# Designing a minibinder for a DUF2577 protein

A negatively charged aspartate sits beside a stretch of hydrophobic side chains on the strands of this target, a DUF2577 domain-containing protein from Bacillota. A helical minibinder of 68 residues lies across the site. All structures and binding effects here are predictions from computed interfaces, not measurements.

Target sequence: MPDMVELIKSAAMGAVNDSKPMSVLFGKVVSTSPVKIFVEQKLTLNEAQLIFTNNVRDYDLEMTVEHFTEESNSHVHPYKGKKKFRVHNGLAAGDEVIMLQMQGGQKFVVLDKVVNT

Starting binder: SESEVSEEFVEEFVSYVKRAAEHLNLEQLRQLLRAVRRAFFGEGGQFSKKRGRSLVRYIERRIRELAS

Computed backbone of the complex, before any changes:
């Protein structure tokens, strides 16, 4: 079986000759149930074309935390335990996003939300 | 999911992002740099830190070149 990286690389090299190379795109979230992203040139992307990073989705994060509890002036009591957090990075309609169009043009990585000033 | 992203795919992805970054203006590069830092080094990072450092250094160099 050919190596998956080489297969992807081979397909991407073929697409470069006939299609736009990999590029950075900016889009606007139109809806979230289902997710649709409008990109300039009147292209609307659907979930089948999208790959989401943790920067743009809700996910659970588990951390081991250490801290000290104080019961008296001269004593510190270390505590170490697991804490679970729900990170709320999911997209909302109207959000602007930076995306990477994968070579071959069929898949787009939604990398992060755009920060406005 | 996250278990489906191989090191080989990440390596290829980083290479392509570096090439794409050559066509960005300063503001776009700043947005890309922020996104890459969060994707590779954030608490929810999904990608190899080694590859992330290489990409960050590249984007930082591009920003310095355009800002000077």

The binder's first helix meets target Leu100 and Met102, its second passes target Ile98 and Asp112, and the following loop reaches target Asn54 and Leu61. Each variant is made from, and compared with, the parent sequence, meaning the best design so far.

## The two helices and the following loop

Q: What comes of leucine in place of Glu8 and methionine in place of Phe9?

A: Predicted affinity falls. In the parent, these first-helix residues touch target Val5 and Met102, respectively. The variant cannot be placed reliably, so its contacts offer no explanation.

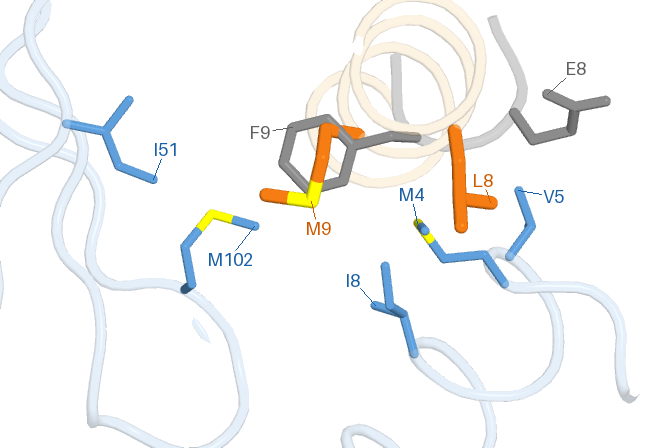
Leu8 and Met9 laid onto the parent's pose near target Val5 and Met102, with old side chains gray, new ones orange and target residues blue. Dashes in these pictures mark polar contacts in a single prediction; only those that persist from model to model count as bonds in the text.

Q: How about aspartate in place of Phe9, proline in place of Ala35 and alanine in place of Val36?

A: The combination is predicted to be deleterious, and its pose is uncertain. Binder Ala35 normally hydrogen-bonds through its backbone to target Asn55, while Val36 has no lasting target contact. Proline may distort the second helix, and aspartate probably suits target Met102 poorly.

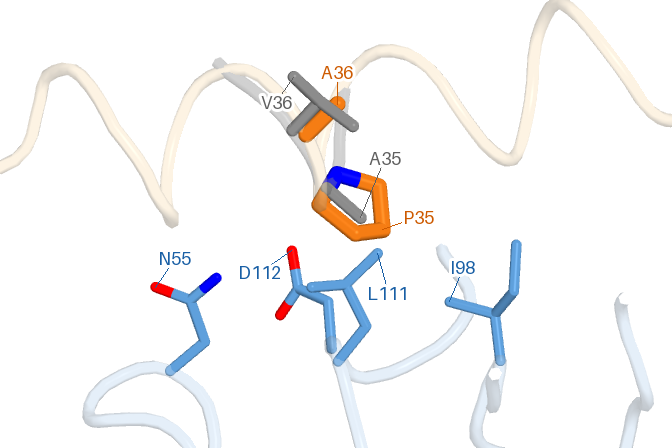
Pro35 and Ala36 laid onto the parent's pose near target Asn55, Leu111 and Asp112.

Q: What happens with leucine in place of Ala39 and isoleucine in place of Glu43?

A: Predicted affinity rises sharply, making this the parent sequence. Where alanine only grazed target Asn55, leucine rests against it and Thr53. In the loop, Ile43 keeps the contact with target Leu61 and adds a backbone hydrogen bond to target Tyr59. Filling a gap and removing a charge beside a leucine may both contribute.

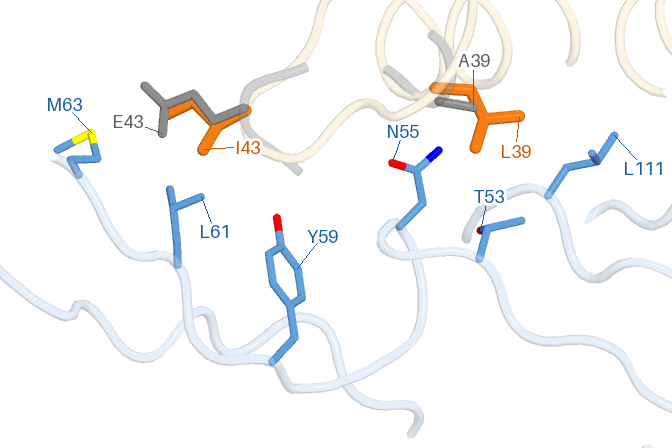
The Leu39 and Ile43 substitutions with target Thr53, Asn55, Tyr59 and Leu61.

Q: How does the second helix take isoleucine in place of Gln31 and leucine in place of Ala35?

A: The variant is predicted to bind far more weakly, with no dependable pose. The parent's Gln31 hydrogen-bonds to the backbone of target Val115, which an isoleucine side chain cannot do. Ala35 lies against target Leu111 and Asp112, where leucine may not fit.

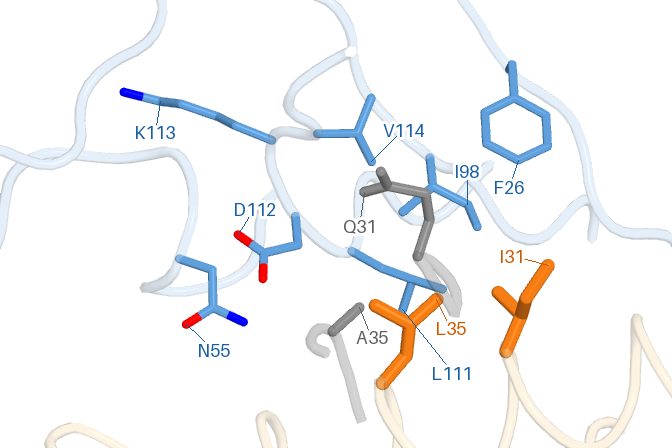
The Ile31 and Leu35 substitutions with target Phe26, Leu111, Asp112 and Val114.

Q: And methionine in place of both Leu32 and Leu39?

A: The modelled interface deteriorates greatly. Met32 reaches target Val24 and Leu111 as well as the original Ile98, but Met39 abandons target Thr53 and Asn55 for Leu111. Binder Ala20 also loses target Ser23. Shape seems to matter here, beyond hydrophobicity alone.

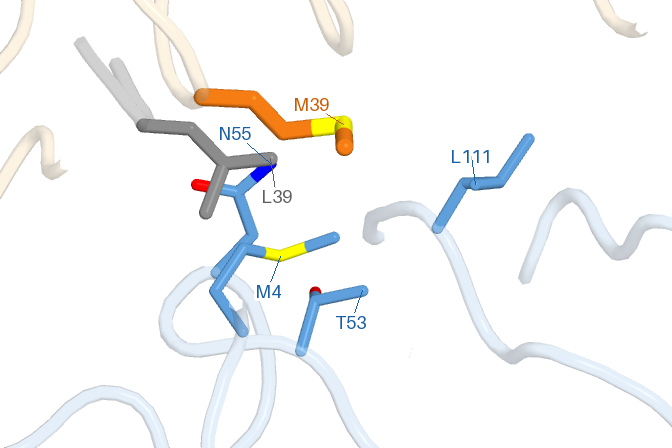
Methionine in place of Leu39, with target Thr53, Asn55 and Leu111.

Q: What follows from tryptophan in place of Phe13, lysine in place of Arg38 and leucine in place of Gly44?

A: These are expected to hurt badly, and no clear pose emerges. In the parent, Phe13 contacts target Leu100 and Leu111, Arg38 forms a salt bridge with target Asp112, and Gly44's backbone hydrogen-bonds to target Asn54. Any of these could be disrupted.

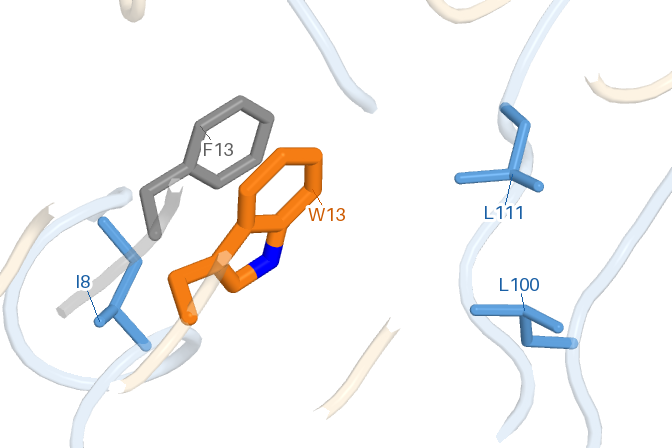
Tryptophan in place of Phe13, with target Ile8, Leu100 and Leu111.

## Around target Leu100 and Asp112

Q: What do threonine in place of Tyr16 and arginine in place of Lys50 do?

A: The modelled interface improves, and both are carried forward. Position 16 switches from target Met102 to Leu100. Binder Phe13 gains target Met102 and Val109, and Val17 gains target Leu100, though Ala20 loses target Ser23. Position 50, in the third helix, makes no steady contact either way, so the likelier cause is the smaller threonine letting the first helix settle.

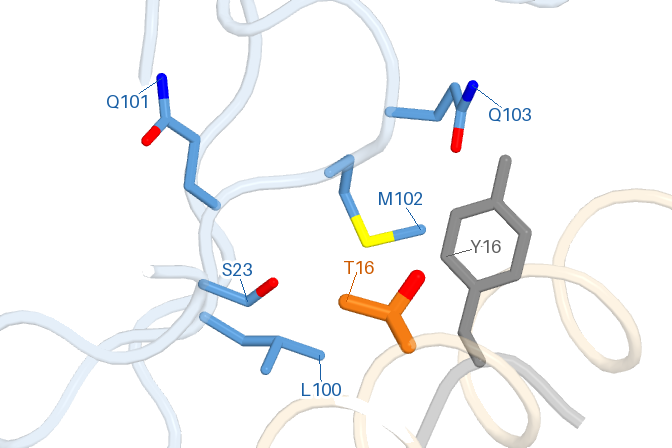
Threonine in place of Tyr16, with target Leu100, Met102 and Gln103.

Q: What about tyrosine in place of Ala35 and serine in place of Gly44?

A: Predicted affinity falls steeply. Both parent residues make backbone hydrogen bonds, to target Asn55 and Asn54 respectively. A ring at 35 may crowd the interface, but there is no trustworthy pose to confirm it.

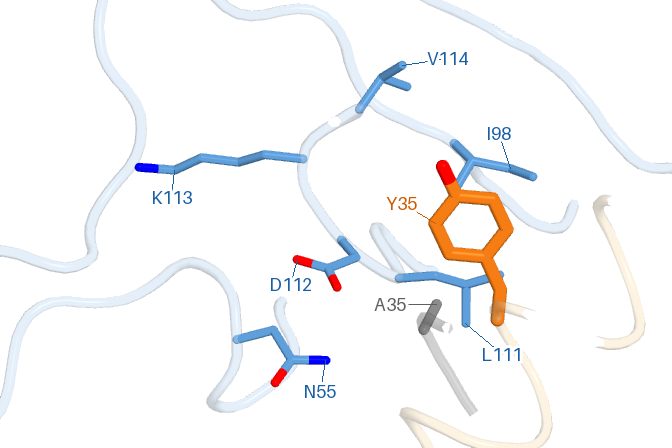
Tyrosine in place of Ala35, with target Asn55, Leu111 and Asp112.

Q: How do histidine in place of Glu12 and serine in place of Arg38 fare?

A: They are predicted to be strongly deleterious. Serine hydrogen-bonds to target Asn55 but cannot replace the salt bridge to target Asp112. Glu12 lay against target Met102 and Gln103, whereas histidine only brushes the latter. The binder shifts, and its Ala35 loses the hydrogen bond to target Asn55.

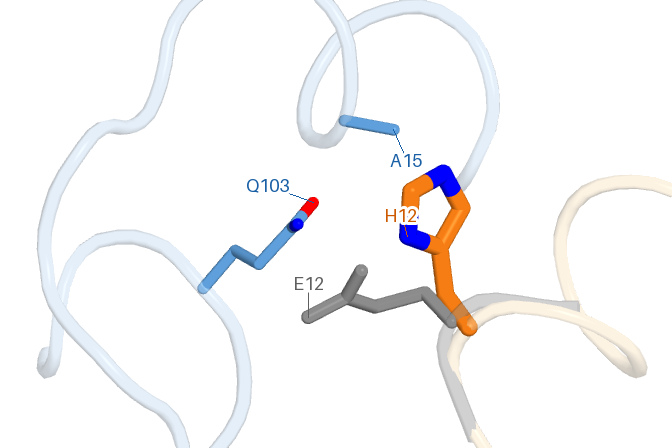
Histidine in place of Glu12 near target Ala15 and Gln103, with the parent laid onto the new pose.

Q: What changes with glutamine in place of binder Val5 and phenylalanine in place of Leu24?

A: Much weaker binding is predicted. Position 5 has no stable target contact before or after. Phe24, between the helices, keeps target Val24 and adds Leu100, while binder Phe13 loses target Met102. The added ring may disturb neighbouring packing.

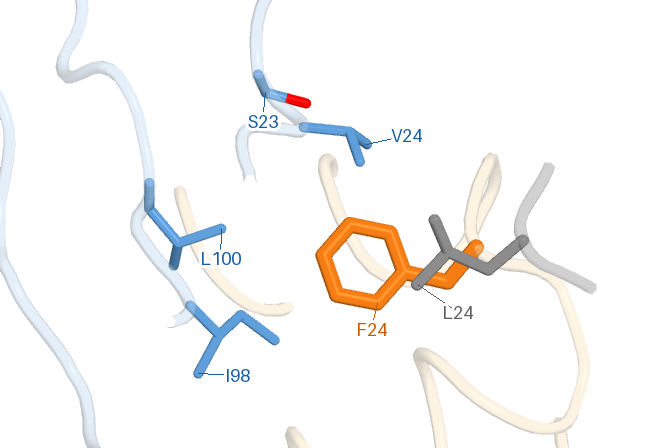
Phenylalanine in place of Leu24, with target Val24 and Leu100.

Q: And tryptophan in place of Val17 with leucine in place of Arg38?

A: The pair is expected to hurt greatly, and the binder's placement is uncertain. Tryptophan may be too bulky where valine meets target Leu100, and leucine offers no charge to pair with target Asp112.

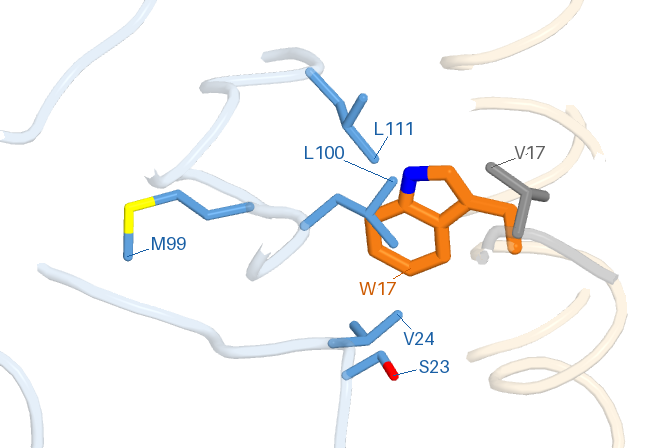
Tryptophan in place of Val17, laid onto the parent's pose near target Val24 and Leu100.

Q: How does the first helix respond to methionine in place of Phe9 and isoleucine in place of Thr16?

A: The modelled interface deteriorates markedly. Met9 hardly reaches phenylalanine's partners, target Ile51 and Met102. Ile16 keeps target Leu100 and adds Met102, but binder Phe13 loses target Met102 and Val109, and Arg38 leaves target Asn55. The losses apparently outweigh the gain.

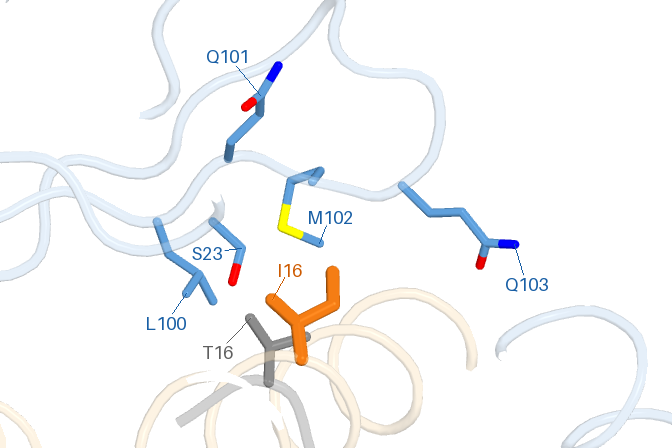
Isoleucine in place of Thr16, with target Leu100 and Met102.

Q: What results from phenylalanine in place of Glu12 and alanine in place of Arg38?

A: Predicted affinity falls a long way, leaving no reliable pose. Alanine cannot form the salt bridge to target Asp112, and a ring may fit poorly where glutamate met target Met102 and Gln103.

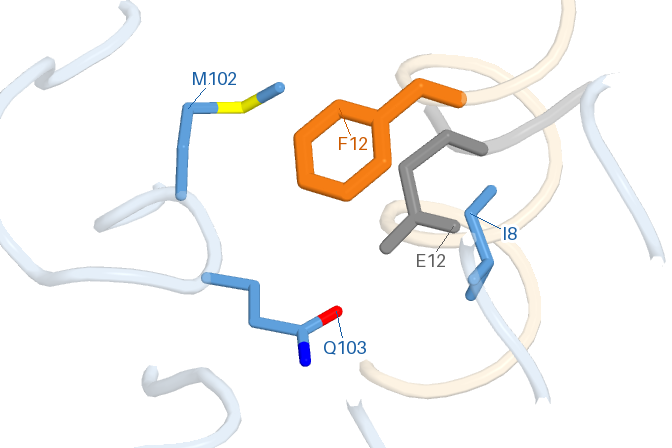
Phenylalanine in place of Glu12, with target Ile8, Met102 and Gln103.

## From the first helix to the loop by target Asn54

Q: What happens with valine in place of Phe13, glycine in place of Ala20 and proline in place of Ile43?

A: This variant is predicted to bind more tightly and becomes the parent sequence. Of Phe13's broad hydrophobic contacts, valine keeps only target Leu100. Position 20 still just skims the target, and proline retains target Leu61. Binder Phe9 trades target Met102 for Val109, Thr16 gains target Met102, and Arg19 gains target Met22, while Ala35 and Arg38 lose some packing. The first helix may sit better, but the contacts do not clearly explain the gain.

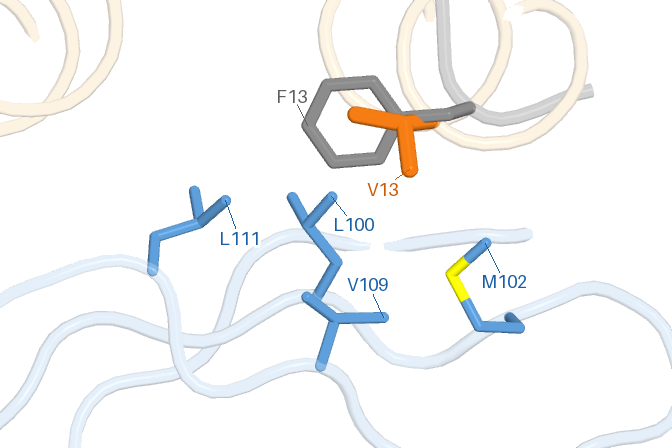
Valine in place of Phe13, with target Leu100, Met102, Val109 and Leu111.

Q: What about alanine in place of Ser15 and asparagine in place of Gln46?

A: The pair is predicted to be neutral, so the parent stays. Position 15 grazes target Met22 either way. The shorter Asn46 loses the hydrogen bond to the backbone of target Asn54, perhaps offset by a new one between Pro43's backbone and target Tyr59.

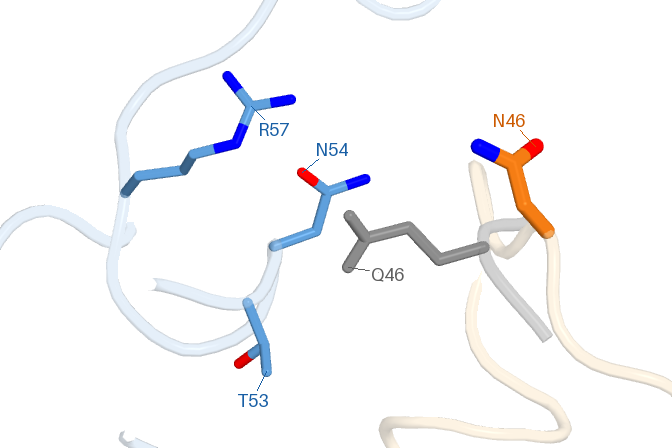
Asparagine in place of Gln46, with target Thr53, Asn54 and Arg57.

Q: How do leucine in place of Val13, methionine in place of Gln31 and asparagine in place of Ala35 fare?

A: Predicted affinity drops sharply. Position 13 still touches target Leu100, but positions 31 and 35 lose their hydrogen bonds to target Val115 and Asn55, and binder Arg34 loses its salt bridge to target Asp112. New backbone hydrogen bonds from Thr16 and Gly20 to target Ser23 apparently cannot compensate.

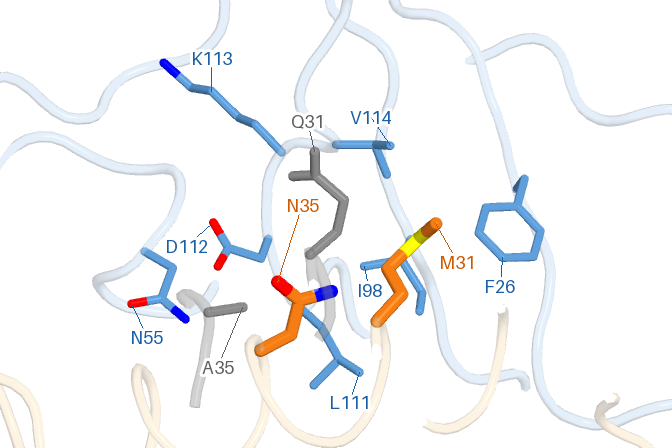
The Met31 and Asn35 substitutions with target Phe26, Asn55, Ile98 and Asp112.

Q: What does the loop make of isoleucine in place of Pro43 and asparagine in place of Gln46?

A: Predicted affinity is about unchanged, and the parent is kept. Ile43 exchanges contact with target Leu61 for a backbone hydrogen bond to target Tyr59, while Asn46 gives up the bond to target Asn54. The changes may roughly cancel.

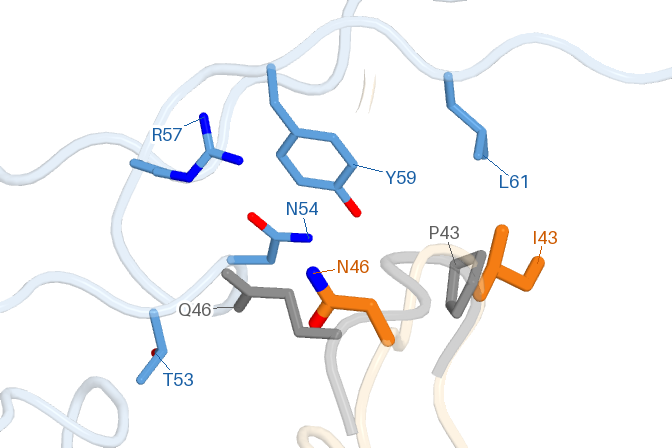
The Ile43 and Asn46 substitutions with target Asn54, Tyr59 and Leu61.

Q: What comes of histidine in place of Glu12 and asparagine in place of Arg38?

A: The variant is predicted to bind more weakly. Histidine preserves glutamate's contacts, and Asn38 hydrogen-bonds to target Asp112, but the salt bridges from both binder positions 34 and 38 disappear. Contacts around target Met22 and Ser23 also rearrange. A neutral hydrogen bond seems a poor substitute for charge pairing.

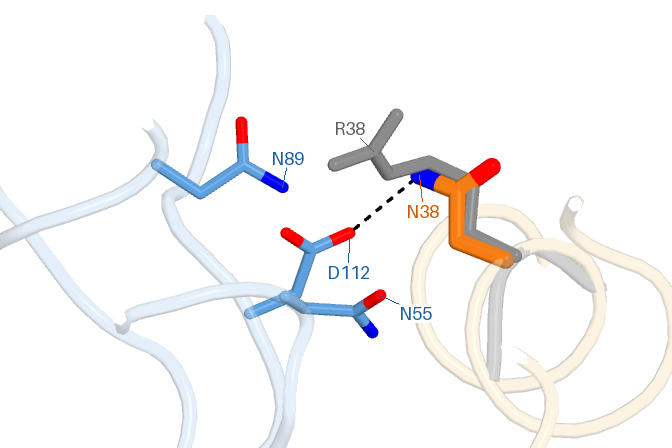
Asparagine in place of Arg38, with target Asn55, Asn89 and Asp112.

## The whole interface

The best design carries Val13, Thr16, Gly20, Leu39, Pro43 and Arg50, and is predicted to bind far more tightly than the start, with a confidently modelled interface.

Final binder: SESEVSEEFVEEVVSTVKRGAEHLNLEQLRQLLRAVRRLFFGPGGQFSKRRGRSLVRYIERRIRELAS

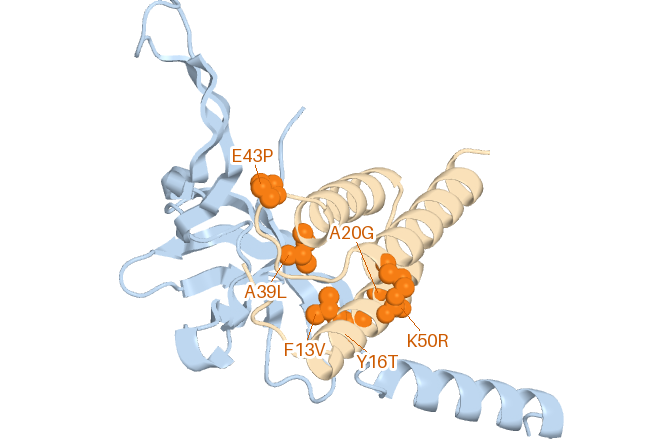
The final complex, with the target pale blue, the binder pale orange and side chains that differ from the start as orange spheres.

The predictions favor a second helix that offers Arg34 and Arg38 to target Asp112, with a small alanine at 35, a hydrogen-bonding glutamine at 31, and leucines at 32 and 39 against target Ile98 and Thr53. On the first helix, they favor phenylalanine at 9 against target Ile51 and Val109, and modest side chains at 13, 16 and 17 around target Leu100. In the loop, isoleucine or proline suits position 43, Gly44 supplies a backbone bond to target Asn54, and position 46 appears more forgiving.

They disfavor replacing Arg38, enlarging Ala35 or Gly44, and adding aromatic bulk at 13, 17 or 24. Because every variant combines substitutions, these preferences for individual positions remain inferences.